# Reading the interface between a minibinder and a bacterial Aha1-like protein

The starting design was a helical minibinder of 90 residues that sat against its target mainly through helix 1, helix 4 and the stretch running from helix 3 into the following loop. That target was a bacterial Activator of Hsp90 ATPase homologue 1/2-like C-terminal domain-containing protein. Every structure and binding change here was predicted by computation, not observed in an experiment.

Target sequence: MTELVQAIAAHQFSAPAERVFDAWLNPADVRAWLSQPIDDNPGFDVRRVETDPRVGGRFTFSDQREQQEAVHWGYYREIDRPATLEFTWFTSEDEEREDSSVVRLTLSPLPQGCEATIVHSMDERYAQWVEQTARGWTMLMRKIDLAVGGE

Starting binder sequence: SGDLTRESIEEIQELLKRIAKAETDKEMKAAVKEMIEIVEREIRAGNDSPRSQKILFLLRDVYRDPFPQLFGVVHLVRVSEILDEMAAEL

Structure prediction before any mutation:
Amino acid sequence: MTELVQAIAAHQFSAPAERVFDAWLNPADVRAWLSQPIDDNPGFDVRRVETDPRVGGRFTFSDQREQQEAVHWGYYREIDRPATLEFTWFTSEDEEREDSSVVRLTLSPLPQGCEATIVHSMDERYAQWVEQTARGWTMLMRKIDLAVGGE
Amino acid sequence: SGDLTRESIEEIQELLKRIAKAETDKEMKAAVKEMIEIVEREIRAGNDSPRSQKILFLLRDVYRDPFPQLFGVVHLVRVSEILDEMAAEL
């Protein structure tokens, strides 16, 4: 059994769960929040966003670095609108072969908006980076919140 | 061998520990920039092995990453692994 560690982040969105859920799957929304700057975090120079939102479907997004296009991809494992989205996430073929990087988003309705929890499971060699990864997911959720009209 | 000196390896390893605790992209990128400068000095001094060059490439890619807190981690882990390999051979 591969030993895994988990980065966990939560965020309260002003938008309802359905809107937040769809923003993870709609290519125009994904481009918008990837491009959304916040604080000292600049937006991505997004080149491609493609989503095939079905179990086993692939997503891809890319951004332009100084001399190359950086590509992220993965596969959807669960799509249960608007409550649960689970997918793998890779930046290299080695990570894809290992197949141990899994992100699980859950959304719970609130009187105004919803609460999201992200659990990113990863290989134990990333253990010292768990807190950094959790802060990164929190910042990403703030970008999504801004993009979907909360701020 | 052209690998980094022990002093530089240890300095970069300490910077990696501080990056893991960094709270902002700015803090993270400042530490990455320090690591890049160390490796560049080593390469100028002749310590330019393929592994030294690989470390520099990975660090530069993290420095240019617009969201390194989330997407730079894989590269930083690879840098740490290379440094551990170099240190074990000293």
């Amino acid at each position: 059994m591969t030993e895994l560690v988990q980065a966990i982040a939560a965020h309260q969105f002003s938008a309802p769960a359905e809107r937040v859920f769809d923003a993870w799957l709609n290519p125009a929304d994904v481009r918008a929040w990837l491009s959304q700057p916040i604080d000292d975090n600049p937006g991505f120079d997004v080149r491609r966003v493609e989503t095939d939102p079905r179990v086993g479907g692939r997503f891809t997004f890319s951004d332009q670095r100084e001399q190359q296009e950086a590509v992220h991809w993965g596969y959807y494992r669960e799509i249960d609108r608007p409550a649960t989205l689970e997918f793998t996430w890779f930046t290299s073929e080695d990570e894809e072969r290992e197949d141990s990087s899994v992100v699980r988003l859950t959304l719970s309705p609130l009187p105004q908006g919803c609460e999201a929890t992200i659990v990113h499971s990863m290989d134990e060699r990333y253990a010292q980076w768990v807190e950094q990864t959790a802060r990164g997911w929190t910042m990403l959720m703030r970008k999504i919140d801004l993009a979907v009209g909360g701020e | 061998s052209g690998d980094l000196t022990r002093e530089s390896i240890e300095e970069i390893q300490e910077l990696l520990k501080r990056i893991a605790k960094a709270e902002t992209d700015k803090e993270m990128k400042a530490a990455v920039k320090e690591m890049i400068e160390i490796v560049e000095r080593e390469i100028r001094a002749g310590n330019d092995s393929p592994r030294s060059q690989k470390i520099l490439f990975l660090l530069r890619d993290v420095y240019r990453d617009p969201f390194p807190q989330l997407f730079g981690v894989v590269h930083l882990v690879r840098v740490s692994e290379i440094l551990d390999e170099m240190a074990a051979e000293l």

Binder Phe71, on helix 4, nestled among target Phe44, Phe61, His72 and Trp89. Small and medium hydrophobic side chains from helices 1 and 4 surrounded target Trp129. Elsewhere, binder Asp61 and Asp65 formed salt bridges with target Arg65, binder Arg64 with target Glu66, and binder Glu81 with target Arg125.

Each step mutated the best binder so far, which we will call the parent sequence, and was compared with it.

## The binder's loops and helix 4

Step 1 combined two loop mutations, Ala22 to Ser and Phe67 to Trp, and was predicted to leave binding about unchanged. Ser22 kept the backbone hydrogen bond to target Arg135 and added a hydrogen bond to Gln132. The larger ring of Trp67 reached target Trp33, Leu34 and Lys143 but left Gly136 and Met139, and binder Glu81 lost its salt bridge. Gains and losses may have balanced, and neither mutation was kept.

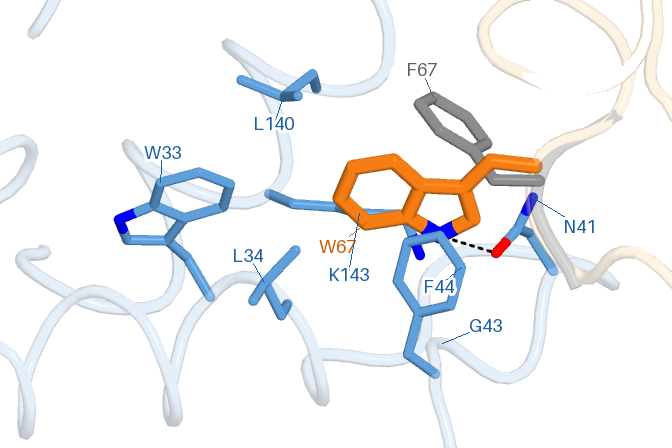
Binder Phe67 to Trp, with the old side chain in gray, the new one in orange and target residues including Trp33, Leu34, Phe44 and Lys143 in blue. Only one of the repeated predictions is pictured each time, with dashes for its possible hydrogen bonds; a bond that most other predictions lack is treated as absent in the text.

In step 2, once Val74 to Pro was in helix 4, predicted affinity was higher. Valine had rested against target Glu95 and Tyr126, while proline touched only Glu95, so the contacts did not explain the gain. Proline restricts the backbone, which perhaps suited the local shape. This variant became the parent sequence.

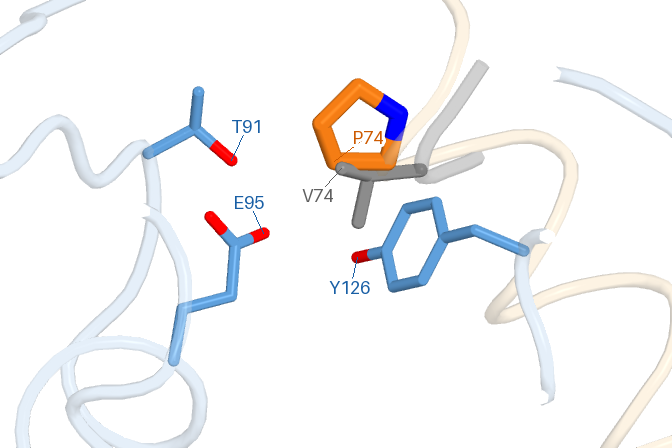
Binder Val74 to Pro, beside target Thr91, Glu95 and Tyr126.

Step 3, Ala22 to Met, produced about equivalent binding in the model. Like alanine, methionine made only a backbone hydrogen bond to target Arg135, so the longer side chain apparently added nothing to this loop. Ala22 stayed.

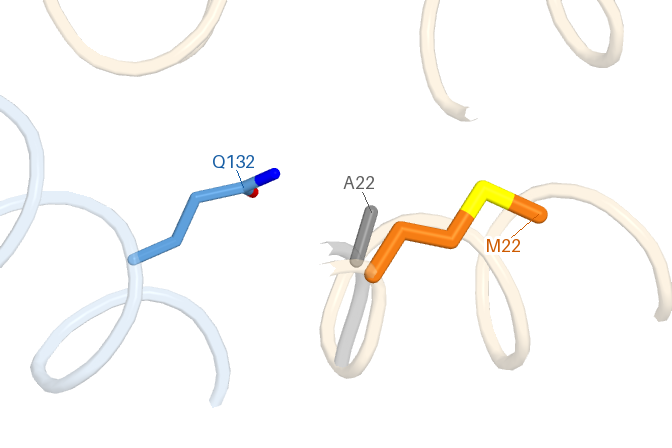
Binder Ala22 to Met, near target Gln132.

## The target's Glu66 loop and Gly136 helix

Step 4 paired Arg64 to Glu in helix 3 with Leu70 to Val in helix 4, and the prediction classed the pair as affinity-neutral. Position 64 traded its salt bridge with target Glu66 for a hydrogen bond to that residue's backbone. The shorter Val70 still met target Gly136 and Trp137 but no longer reached Leu140. The pair was set aside.

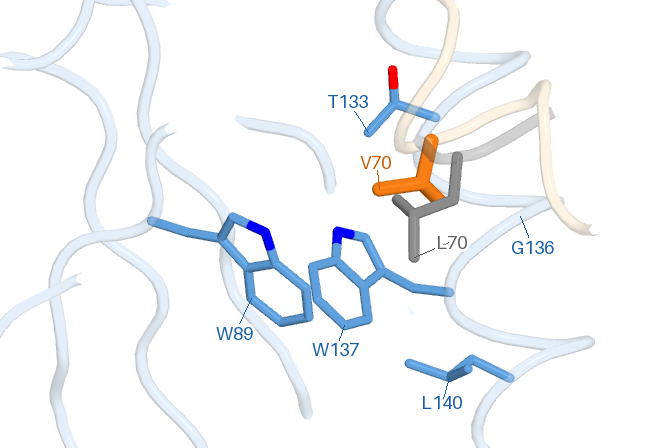
Binder Leu70 to Val, with target Trp89, Gly136, Trp137 and Leu140.

Step 5 made Arg64 to Glu alone, and the computed verdict was improved binding. Although the salt bridge gave way to a like charge near target Glu66, the glutamate lay along target Arg65, Glu66 and Gln67 and hydrogen-bonded to the backbone of the latter two. Binder Phe57 also engaged target Gln67, and binder Asp61 bonded to target Gln68. That closer fit plausibly outweighed the repulsion, and Glu64 was carried forward. Looking back, we can infer that Val70 had cancelled this benefit in step 4.

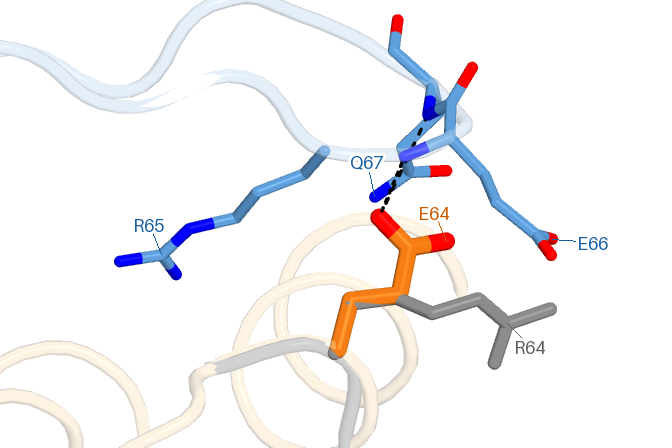
Binder Arg64 to Glu, alongside target Arg65, Glu66 and Gln67.

In step 6, with Ile19 to Ala in helix 1 and Phe67 to Asn in the loop, modelled binding seemed stronger than for the parent sequence. Ala19 still touched target Trp129 and gained a backbone hydrogen bond to Gln132. Asn67 covered less hydrophobic surface than phenylalanine but bonded to the backbone of target Gly136, while binder Gln69 picked up a hydrogen bond to target Arg135. Both mutations were kept, though this step alone could not divide the credit.

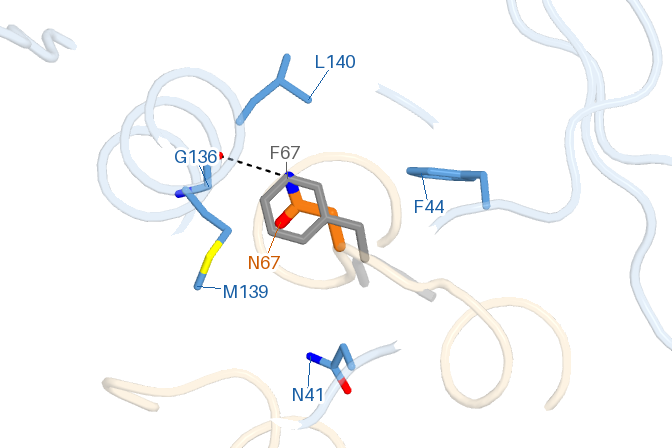
Binder Phe67 to Asn, among target Asn41, Phe44, Gly136, Met139 and Leu140.

Step 7, Ala22 to Gly, was predicted to leave the binder about as good as before. The loop's backbone now bonded to target Gln132 as well as Arg135, and binder Lys26 formed a salt bridge with target Asp40. Glycine's flexibility may have offset those additions, and it was not retained.

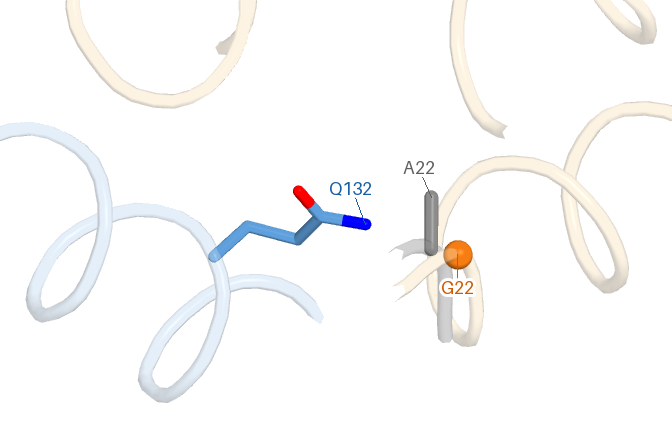
Binder Ala22 to Gly, near target Gln132.

In step 8, once Asn67 to Phe had restored the original ring, predicted affinity was essentially unchanged. Packing against target Gly136 and Leu140 returned, while the hydrogen bonds to target Gly136 and, from binder Gln69, to Arg135 disappeared. With the two residues performing alike, the gain in step 6 probably owed more to Ala19. The parent sequence kept Asn67.

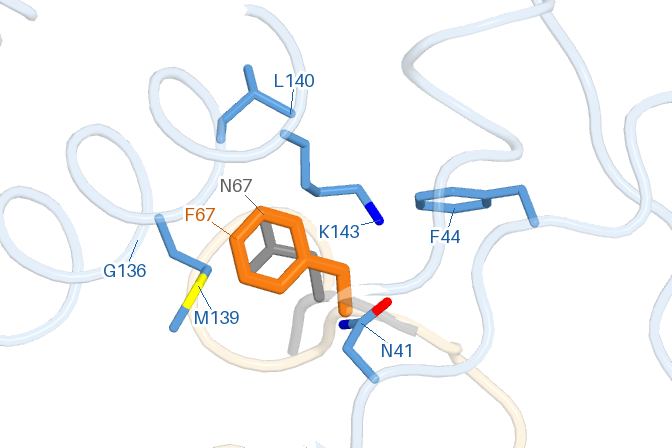
Binder Asn67 to Phe, with target Phe44, Gly136, Met139 and Leu140.

## Around target Arg135, Arg65 and Trp129

Step 9, Gln69 to Asp in helix 4, produced computed binding comparable to that of the parent sequence. The hydrogen bond to target Arg135 became a salt bridge, but binder Val77 lost contact with target Trp129. Charged groups must shed water to pair up, which may have limited the benefit. Gln69 remained.

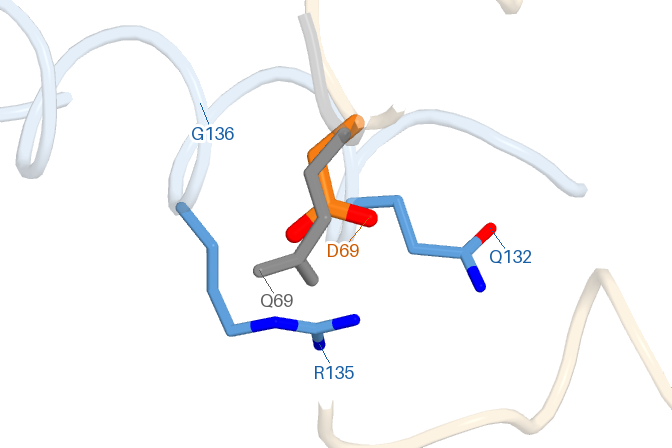
Binder Gln69 to Asp, beside target Gln132, Arg135 and Gly136.

Step 10 brought Asp61 to Ile in helix 3 together with Asp65 to Phe in the loop, and the prediction classed the pair as affinity-reducing. Both aspartates had formed salt bridges with target Arg65. Ile61 now only grazed that arginine and lost the hydrogen bond to target Gln68, while Phe65 leaned on target Phe44, Arg65 and Ala70. Stripping the arginine of both partners was a likely cause, although binder Ala19 and Ala22 also lost backbone hydrogen bonds. Both mutations were dropped.

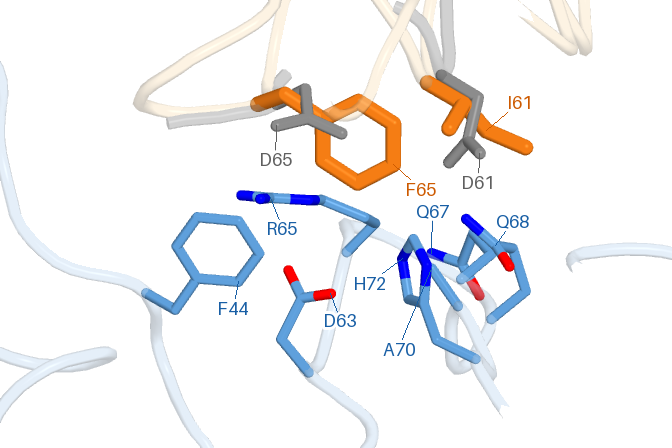
Binder Asp61 to Ile and Asp65 to Phe, with target Phe44, Arg65, Gln68 and Ala70.

For step 11, Leu16 to Trp in helix 1, the computed verdict was steady binding. Leucine had touched target Trp129, and tryptophan reached Gln128 too. However, binder Ala19 and Val77 came away from Trp129, and binder Ala20 from Gln128. The bulky ring seemed to gain contact at its neighbours' expense, and Leu16 stayed.

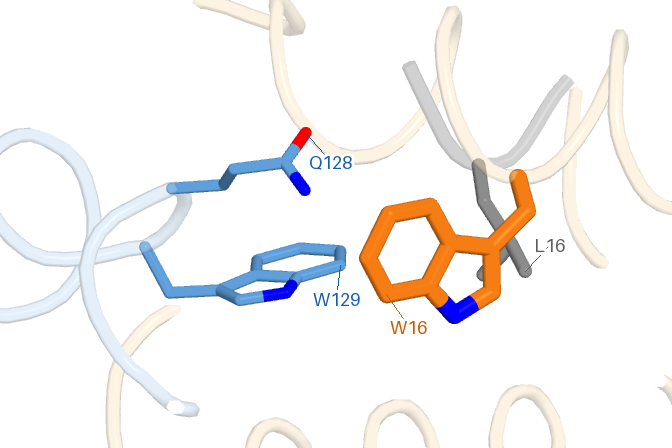
Binder Leu16 to Trp, against target Gln128 and Trp129.

## The target's Phe44 loop and aromatic pocket

In step 12, modelled binding for the loop mutation Pro66 to Leu seemed weaker than for the parent sequence. Leucine kept proline's contacts with target Gly43 and Phe44 and even added Pro42, so local packing did not account for the loss. Proline's rigidity may have helped to shape the binder's loop, and it was left in place.

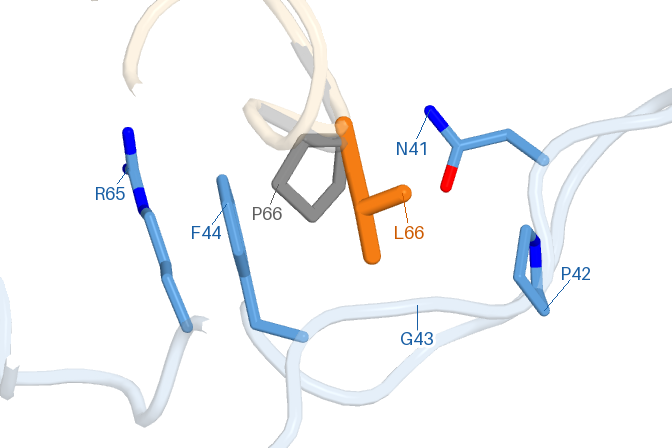
Binder Pro66 to Leu, along target Asn41, Pro42, Gly43 and Phe44.

Step 13 made Phe71 to Ile and Pro74 to Leu, both in helix 4, and was predicted to leave a far poorer binder. Phe71 had contacted target Phe44, Phe61, His72, Trp89 and Leu140, of which isoleucine held only His72 and Trp89. Position 74 shifted from target Glu95 to Thr91 and Tyr126, and binder Val73 lost its hold on that tyrosine. An underfilled aromatic pocket was the most natural explanation, but neither mutation was tested alone. Both were discarded.

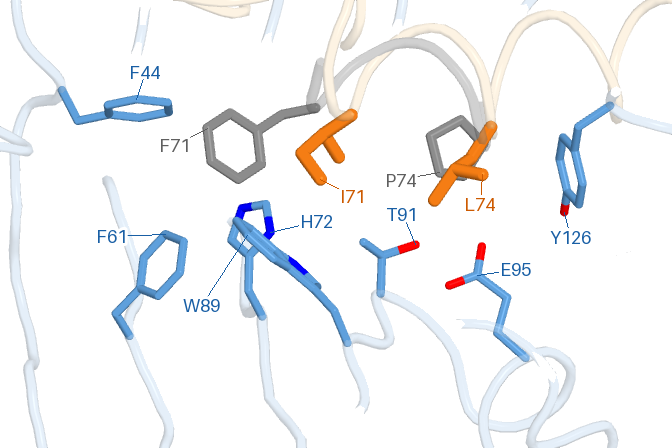
Binder Phe71 to Ile and Pro74 to Leu, with target Phe44, Phe61, His72, Trp89, Glu95 and Tyr126.

## The flanks of the interface

In step 14, once Arg60 to Leu was in helix 3, expected affinity stayed about level. Either side chain rested against target Gln67, suggesting that the positive charge contributed little there. Arg60 was retained.

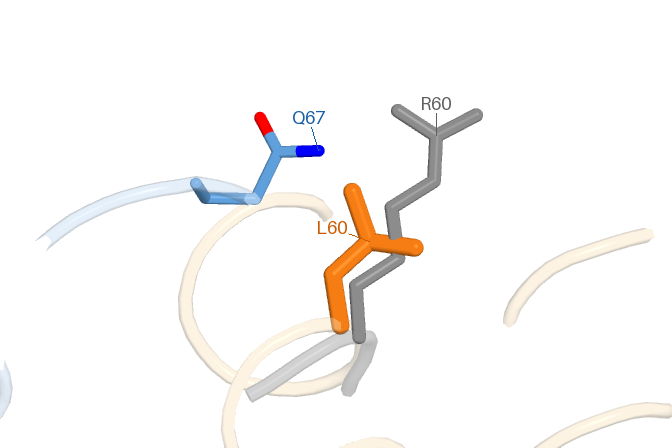
Binder Arg60 to Leu, next to target Gln67.

Step 15, Glu64 to Ser in helix 3 with Pro74 to His in helix 4, produced roughly equivalent predicted binding. Serine made only glancing contact with target Arg65 and Glu66 and lost the bond to the Glu66 backbone. Histidine reached further than proline, hydrogen-bonding to target Glu95 and Tyr126. A loss at one site may have masked a gain at the other, and neither mutation went forward.

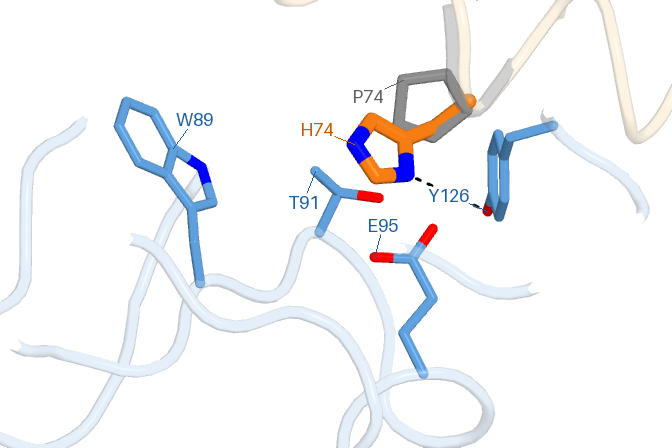
Binder Pro74 to His, among target Trp89, Thr91, Glu95 and Tyr126.

Step 16 joined Ala20 to Ile in helix 1 with Asp65 to Ile in the loop, and the prediction classed the pair as affinity-enhancing. Ile20 kept alanine's contacts with target Gln128, Trp129 and Gln132 while offering more hydrophobic surface. Ile65 gave up its salt bridge but lay against target Phe44 and Arg65. Unlike in step 10, binder Asp61 was still there to pair with that arginine, which may have made the trade affordable. Both mutations were kept, their separate contributions unresolved.

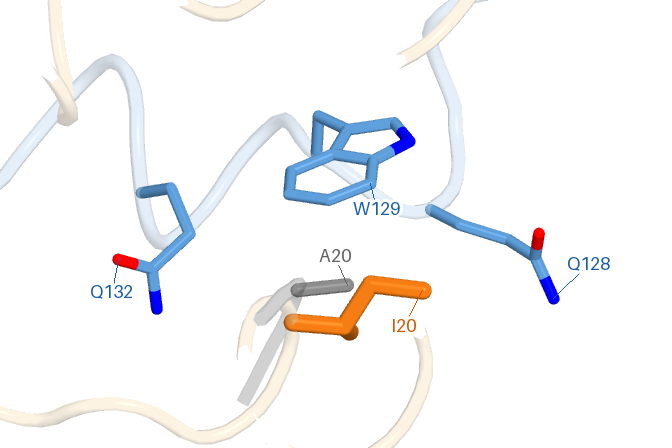
Binder Ala20 to Ile, beside target Gln128, Trp129 and Gln132.

## The interface as a whole

The best design came from step 16 and carried Ile19 to Ala, Ala20 to Ile, Arg64 to Glu, Asp65 to Ile, Phe67 to Asn and Val74 to Pro. It was predicted to bind far better than the starting design, with a confidently modelled interface.

Final binder sequence: SGDLTRESIEEIQELLKRAIKAETDKEMKAAVKEMIEIVEREIRAGNDSPRSQKILFLLRDVYEIPNPQLFGVPHLVRVSEILDEMAAEL

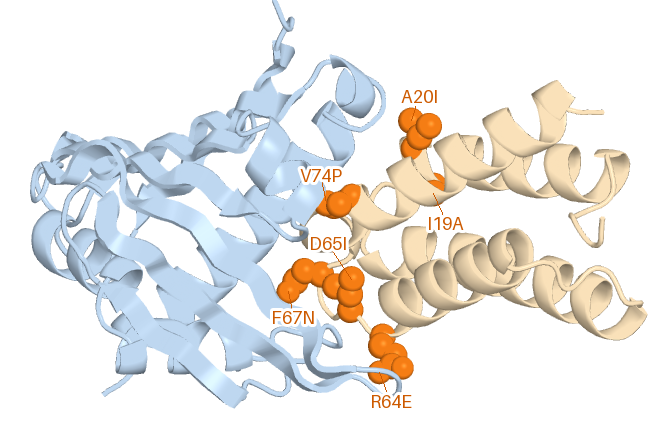
The whole final complex, with the target in pale blue, the binder in pale orange and side chains that differ from the start as orange spheres.

So what did this target want from a binder? At the centre, the predictions favored an aromatic ring at binder position 71 and a leucine at 70, long enough to reach target Leu140. Around target Trp129 they favored hydrophobic side chains from helices 1 and 4, with a small alanine at 19. Along the target's stretch from Arg65 to Gln68, they favored an acid at binder position 61 and glutamate over arginine at 64. With Asp61 present, isoleucines at 20 and 65 were favored as a pair. Proline was preferred to leucine at 66 and to valine at 74.

Binder positions 16, 22, 60, 67 and 69 appeared tolerant of the residues tried, and extra contacts there did not reliably raise predicted affinity. The changes to avoid, by these predictions, were shortening Leu70, putting leucine in place of Pro66, removing the acids at 61 and 65 together and, above all, combining Ile71 with Leu74.